# Fitting a helical minibinder to a Flexivirga ribonuclease

This site on a ribonuclease from Flexivirga mixes arginines, acidic side chains and aromatic rings, mostly on loops. A binder must compensate charged groups for the water they lose while fitting against the rings between them.

Target sequence: MKTLLPRLGYTIAAASLVAGVGIAGAEAPARAAGTLPSCALSSLPPEATTTANLIKQGGPFPYPNNDGVVFQNREGILPQQAASYYHEYTVKTPNSTTRGARRIVTGGTPLTSPPNWYYTGDHYASFCKITGV

Starting binder: NDAEFDREMYRLVARAKELVAAVKSGRATEETPAQIQEVKAAILRLYQRVQAFIRRHRLSGDPAIRAQLEAALVRLETLHNALNGLDDAYAALQ

Modelled complex:
Amino acid sequence: MKTLLPRLGYTIAAASLVAGVGIAGAEAPARAAGTLPSCALSSLPPEATTTANLIKQGGPFPYPNNDGVVFQNREGILPQQAASYYHEYTVKTPNSTTRGARRIVTGGTPLTSPPNWYYTGDHYASFCKITGV
Amino acid sequence: NDAEFDREMYRLVARAKELVAAVKSGRATEETPAQIQEVKAAILRLYQRVQAFIRRHRLSGDPAIRAQLEAALVRLETLHNALNGLDDAYAALQ
Repeated sequence: MKTLLPRLGYTIAAASLVAGVGIAGAEAPARAAGTLPSCALSSLPPEATTTANLIKQGGPFPYPNNDGVVFQNREGILPQQAASYYHEYTVKTPNSTTRGARRIVTGGTPLTSPPNWYYTGDHYASFCKITGV
Repeated sequence: NDAEFDREMYRLVARAKELVAAVKSGRATEETPAQIQEVKAAILRLYQRVQAFIRRHRLSGDPAIRAQLEAALVRLETLHNALNGLDDAYAALQ
């Protein structure tokens, strides 16, 4: 009945108009996107670690037509960056017949050791910045 | 309702596929970039509505809600792929 949307950071700095920057339109996190919540890799589903290891190895990936493609950041939830900065990878949901909603998004180069790692469990509707990768 | 949403979604997806095909086959016109942006904006509005539903309910244990979430994920993937196709086509025209 009750939905628990936010974990860490979703309830605080990222969610409202008070993030210290002007908002010209409706944006899910505040304009100060660098205040995304953090999430330890060890606190995420174990499949996130599997995906992280595949990224570090350069594949092969289980969904070759989807894994490693450019993530466009259309909602602007992640920090704004140049085109092709972000790449997305499937995090498997056990016993699902679909790719599910879980993803890792990497930012920056090299693709096998990117400086920034993000997790979404809700098909890009919210993110946390992964630590301990 | 769901049927009305799906009718609009598949209409927009079909239009997106037509625009992508026009770009790939060299049949784009002066109007094609604006048409891409218009269809993309309409698809984005539907996408955001489904995202909000998923965000609201993603932790539910209710089996009826879980079934609705699975359908929503299929809709999101369909819309996401259409948006990616339109972005690729727009970039090819620039």

The binder meets the site with helices 2 and 3. Each variant is compared with the baseline, the best design so far, and its swaps are kept only if it improves on it. All structures and effects come from computed predictions, not measurements.

## 1. E77D

Does E77D leave binding intact?

Result: Yes, and predicted binding improves. On helix 3, either acid forms salt bridges with target R99 and R103 and hydrogen-bonds to H123. The shorter one may seat the helix more snugly: binder H80 gains packing against target F71 and E88, although binder R58 loses its salt bridge to target D122. E77D joins the baseline.

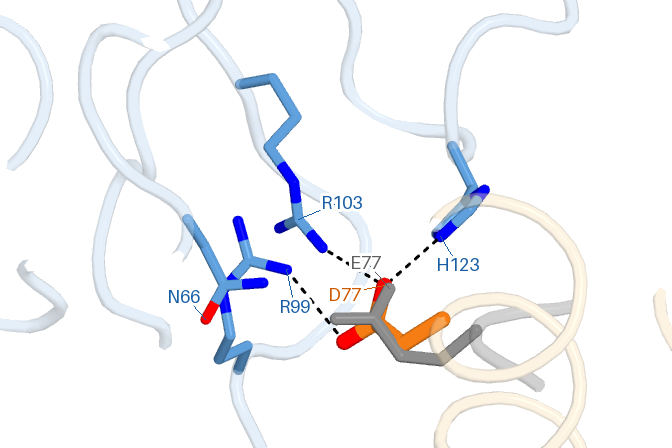
E77D beside target N66, R99, R103 and H123, with the old side chain gray, the new one orange and target residues blue. Throughout, dashed lines are the polar contacts of just the one model drawn; the text goes by what most predictions agree on, which may be fewer bonds.

## 2. Y47H and L76M

Does the variant with Y47H and L76M bind more tightly than the baseline?

Result: No, predicted binding is weaker. On helix 2, Y47 packs against and hydrogen-bonds to target H123, whereas histidine bonds to target E75 instead. On helix 3, M76 touches target H123 as leucine does. Either swap could be responsible.

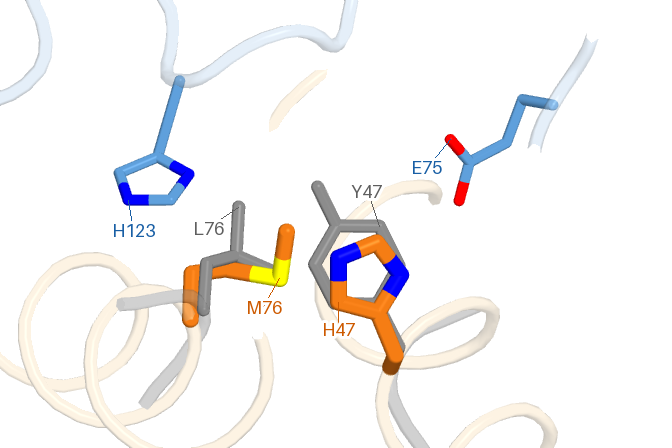
Y47H and L76M with target E75 and H123, the old binder overlaid on the new pose.

## 3. K40H

Does K40H make a better, worse or equivalent binder?

Result: A worse one, as modelled. K40, on helix 2, has no steady target contact, and histidine only grazes target R74. The cost may be indirect, since the binder shifts and its Y47 loses a hydrogen bond to target H123.

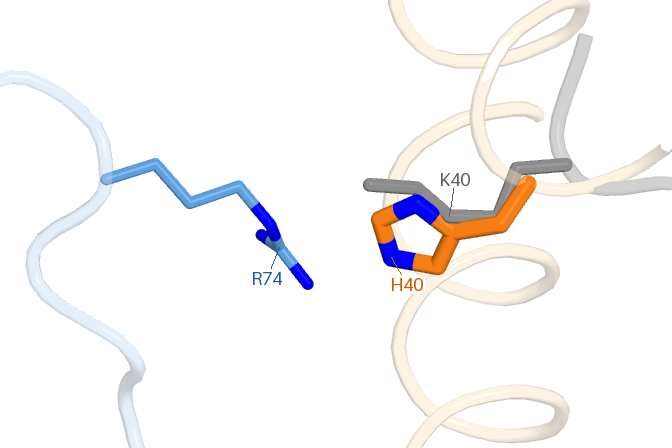
K40H beside target R74.

## 4. L73G

Does L73G affect binding?

Result: It seems to: predicted binding weakens greatly. L73, on helix 3, rests against target G100 and A101, while glycine merely brushes H123. Removing the side chain probably sacrifices nonpolar packing and may loosen the helix.

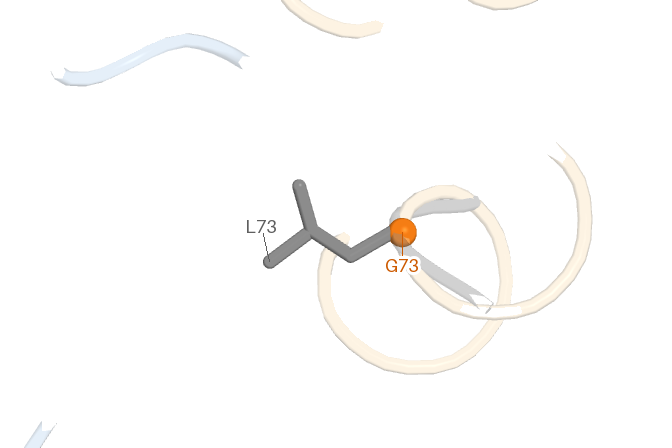
L73G, the old binder overlaid on the new pose, with no target residue near enough to draw.

## 5. V74P

After V74P, does the binder attach better?

Result: No, it is predicted to attach about as before. Both residues contact target T98 from helix 3. Proline usually strains a helix, but no net penalty appears here. The baseline keeps valine.

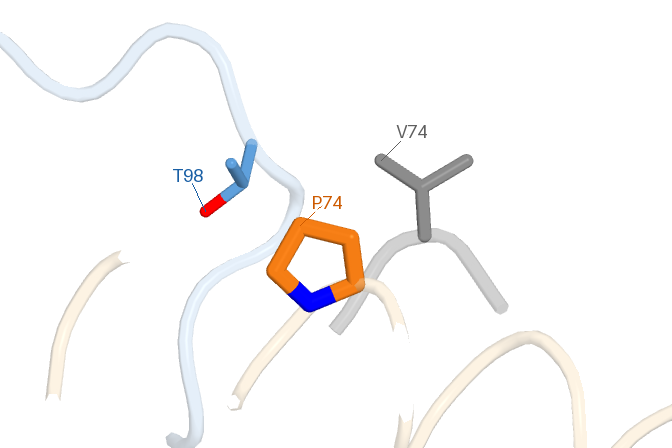
V74P beside target T98.

## 6. H80V

Does binding go down after H80V?

Result: Yes, predicted binding falls steeply. H80, on helix 3, nestles among target F71, H123 and Y124 and hydrogen-bonds to E88. Valine has neither a ring nor polar side-chain atoms, a plausible cause, but the variant cannot be placed reliably enough to read its contacts.

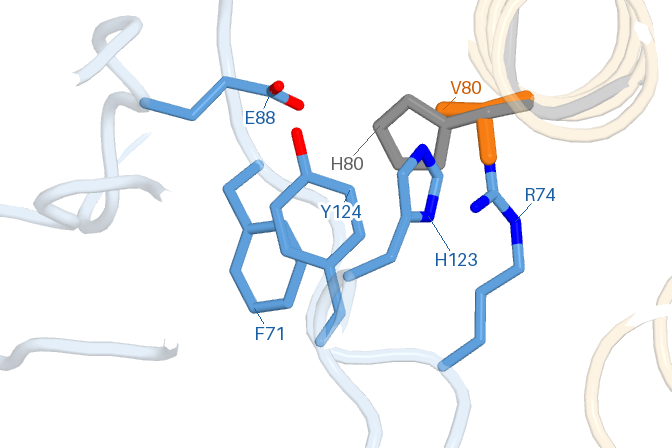
H80V overlaid on the earlier pose, with target F71, R74, E88, H123 and Y124.

## 7. D77T and D87M

Do D77T and D87M leave binding intact?

Result: No, they severely impair predicted binding. Helix 3 gives up D77, which pairs with target R99 and R103, and D87, which pairs with target R74. Lost charge pairing is a likely explanation, though the variant has no trustworthy pose and neither swap is isolated.

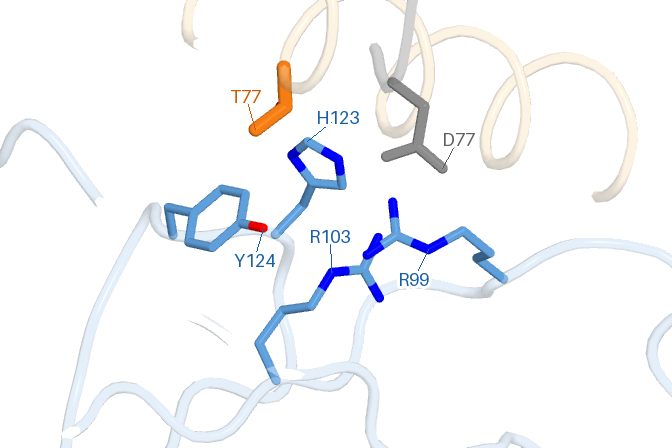
D77T overlaid on the earlier pose, with target R99, R103, H123 and Y124.

## 8. L76A

Does the L76A variant bind more tightly than the baseline?

Result: Yes, it is predicted to bind far more tightly. Alanine on helix 3 still touches target H123, and its smaller size may let the binder settle around that ring. Binder Y47 turns to target E75, and binder Q51 gains a hydrogen bond to the H123 backbone. L76A is carried forward.

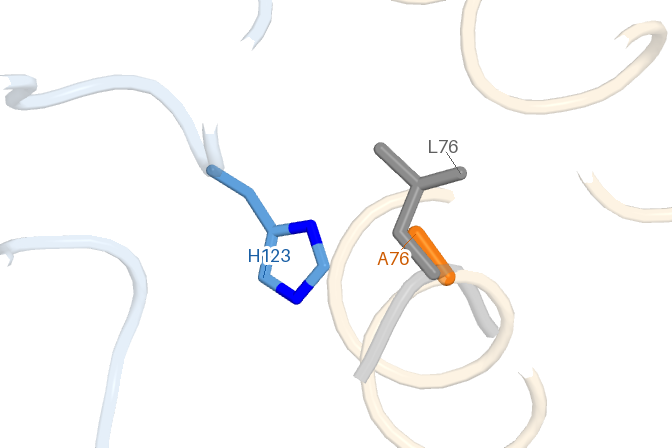
L76A with target H123, the old binder overlaid on the new pose.

## 9. Q51L and D77E

With Q51L and D77E, is the binder better, worse or equivalent?

Result: Much worse, by prediction. On helix 2, leucine trades glutamine's hydrogen bonds to target H123 for packing against E75. Binder E77 keeps aspartate's contacts, yet variant 1 suggests its extra length is unfavorable. The blame cannot be divided here.

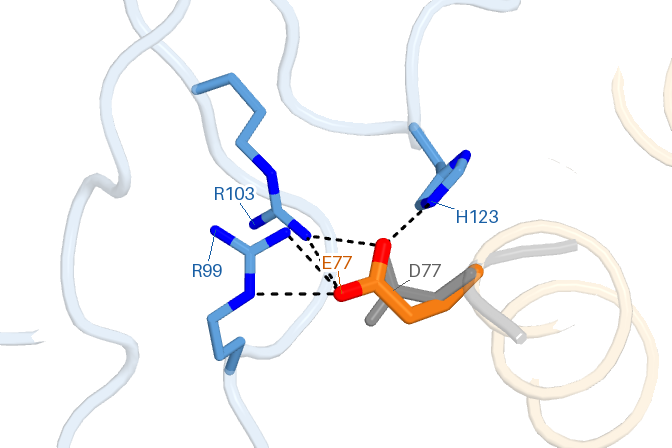
D77E beside target R99, R103 and H123.

## 10. Y10R and L59D

Do Y10R and L59D affect binding?

Result: They seem to: computed binding weakens. Neither binder position 10, on helix 1, nor 59, in a loop, steadily contacts the target before or after. The pose shifts and binder Q51 loses a hydrogen bond to target H123, but the contacts offer no direct explanation.

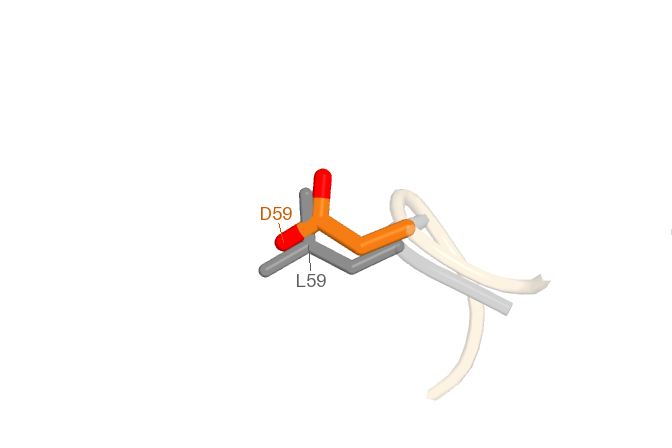
L59D, the old binder overlaid on the new pose, with no target residue near enough to draw.

## 11. L83E

Does the binder attach better after L83E?

Result: No, it is predicted to attach far less well. L83, on helix 3, lies against target R74, and glutamate keeps that packing while adding a salt bridge. These contacts do not explain the loss. Partly burying a charge, or placing it a turn from binder D87, may cost more than the pairing returns.

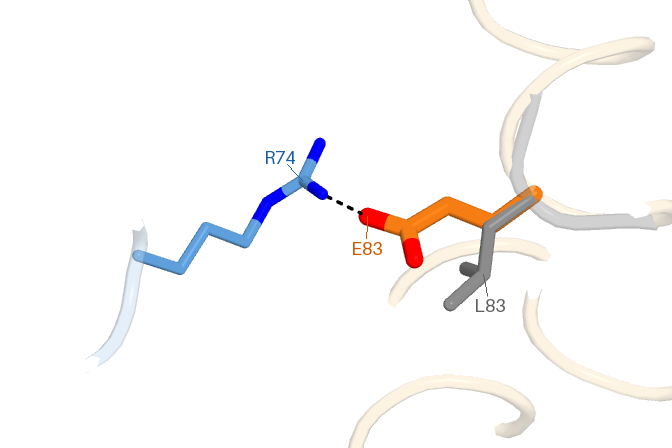
L83E with target R74, the old binder overlaid on the new pose.

## 12. R58Y and A76L

Does binding drop after R58Y and A76L?

Result: Yes, predicted binding drops sharply, and the binder adopts a different pose. Its loop residue R58 forms a salt bridge with target D122, whereas tyrosine only skims G121. Leucine restores bulk against target H123, which variant 8 suggests is costly, though both swaps may contribute.

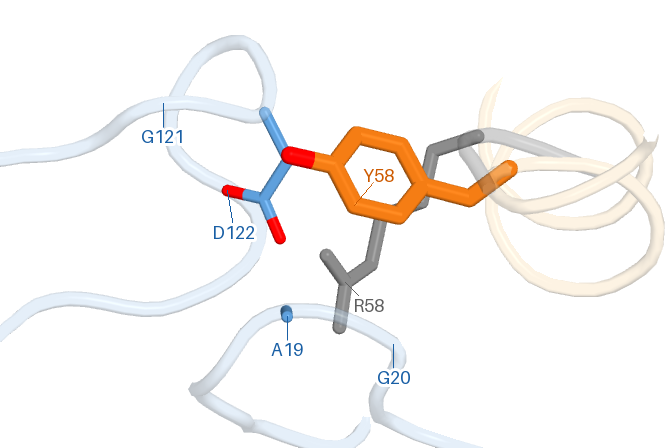
R58Y with target A19, G20, G121 and D122, the old binder overlaid on the new pose.

## 13. R55L

Does R55L leave binding intact?

Result: Yes, predicted binding is essentially untouched. On helix 2, arginine scarcely reaches target A125, while leucine packs against it. That contact apparently adds little, and the baseline keeps R55.

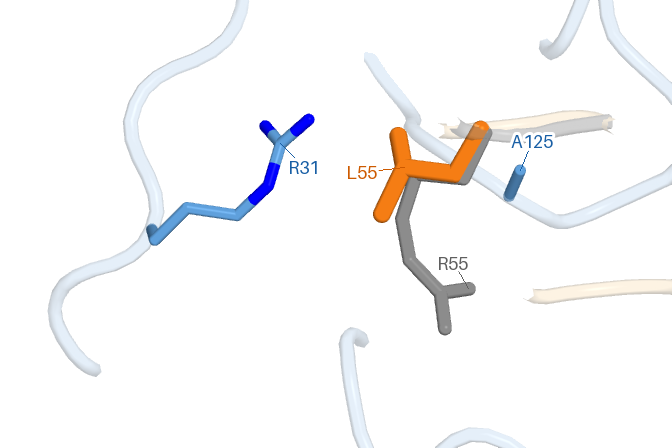
R55L with target R31 and A125, the old binder overlaid on the new pose.

## 14. D77M and N81D

Does the variant with D77M and N81D bind more tightly?

Result: No, modelled binding is much weaker. Methionine touches target G100 and H123 but forfeits the salt bridges to R99 and R103. A turn along helix 3, position 81 exchanges a hydrogen bond to target N66 for a salt bridge with R99. An acid there apparently cannot stand in for binder D77.

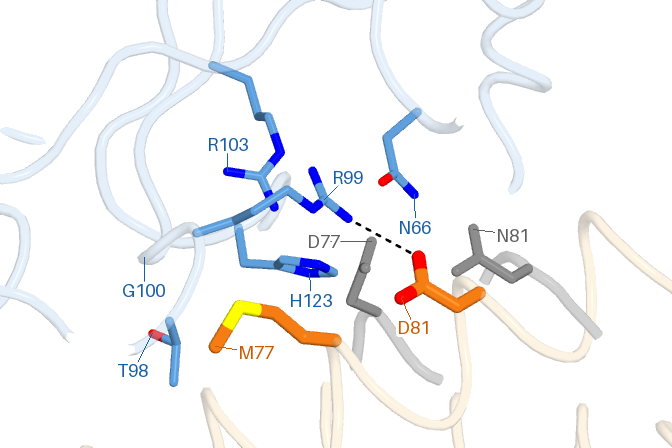
D77M and N81D with target N66, T98, R99, G100, R103 and H123.

## 15. Q51M

Is the Q51M binder better, worse or equivalent?

Result: Better, as computed. This helix 2 position gives up its hydrogen bonds to target H123 and packs against A125, where a flexible nonpolar chain may fit well. Leucine in variant 9 meets target E75 instead and comes with another swap, so it is no clean comparison. Q51M joins the baseline.

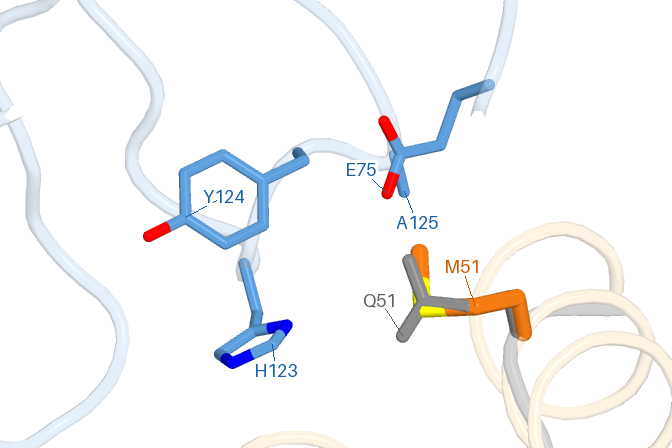
Q51M with target E75, H123, Y124 and A125, the old binder overlaid on the new pose.

## 16. L73F and N81V

Do L73F and N81V affect binding?

Result: They seem to: predicted binding improves. On helix 3, phenylalanine keeps leucine's contact with target A101 and extends to D122 and H123. Binder position 81 only grazes target N66 and R99 either way. Broader packing is a plausible cause, but neither swap is tested alone. Both are kept.

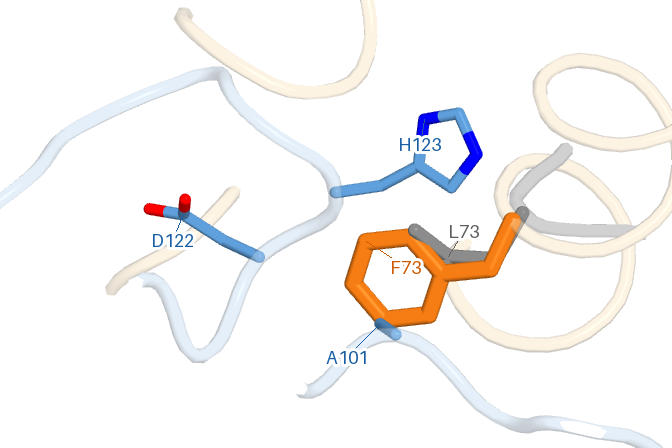
L73F beside target A101, D122 and H123.

## What this target wants

The best design is variant 16, which carries Q51M, L73F, L76A, E77D and N81V. Its modelled interface is confident, and its predicted binding is far better than the start's.

Final binder: NDAEFDREMYRLVARAKELVAAVKSGRATEETPAQIQEVKAAILRLYQRVMAFIRRHRLSGDPAIRAQLEAAFVRADTLHVALNGLDDAYAALQ

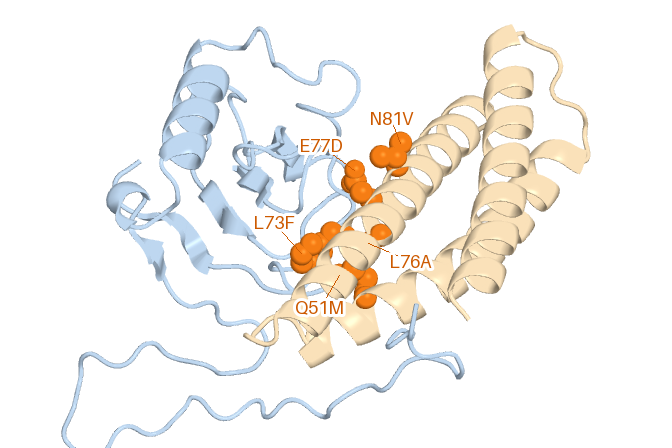
The final complex, target pale blue and binder pale orange, with side chains that differ from the start as orange spheres.

The predictions favor a close fit around target H123, carried mainly by binder helix 3. That means a short acid at 77 for target R99 and R103, histidine at 80 for target E88 and the nearby rings, and a small residue at 76. Nonpolar bulk suits binder positions 73 and 83, while N84 and D87 engage target R74. Elsewhere, binder Y47, M51 and R58 meet target E75, A125 and D122, respectively.

The predictions disfavor lengthening or neutralizing the binder's acid at 77, and placing glycine at 73, leucine at 76, valine at 80 or glutamate at 83. They also caution that an added salt bridge need not help, and that swaps outside the contact surface can still carry a cost.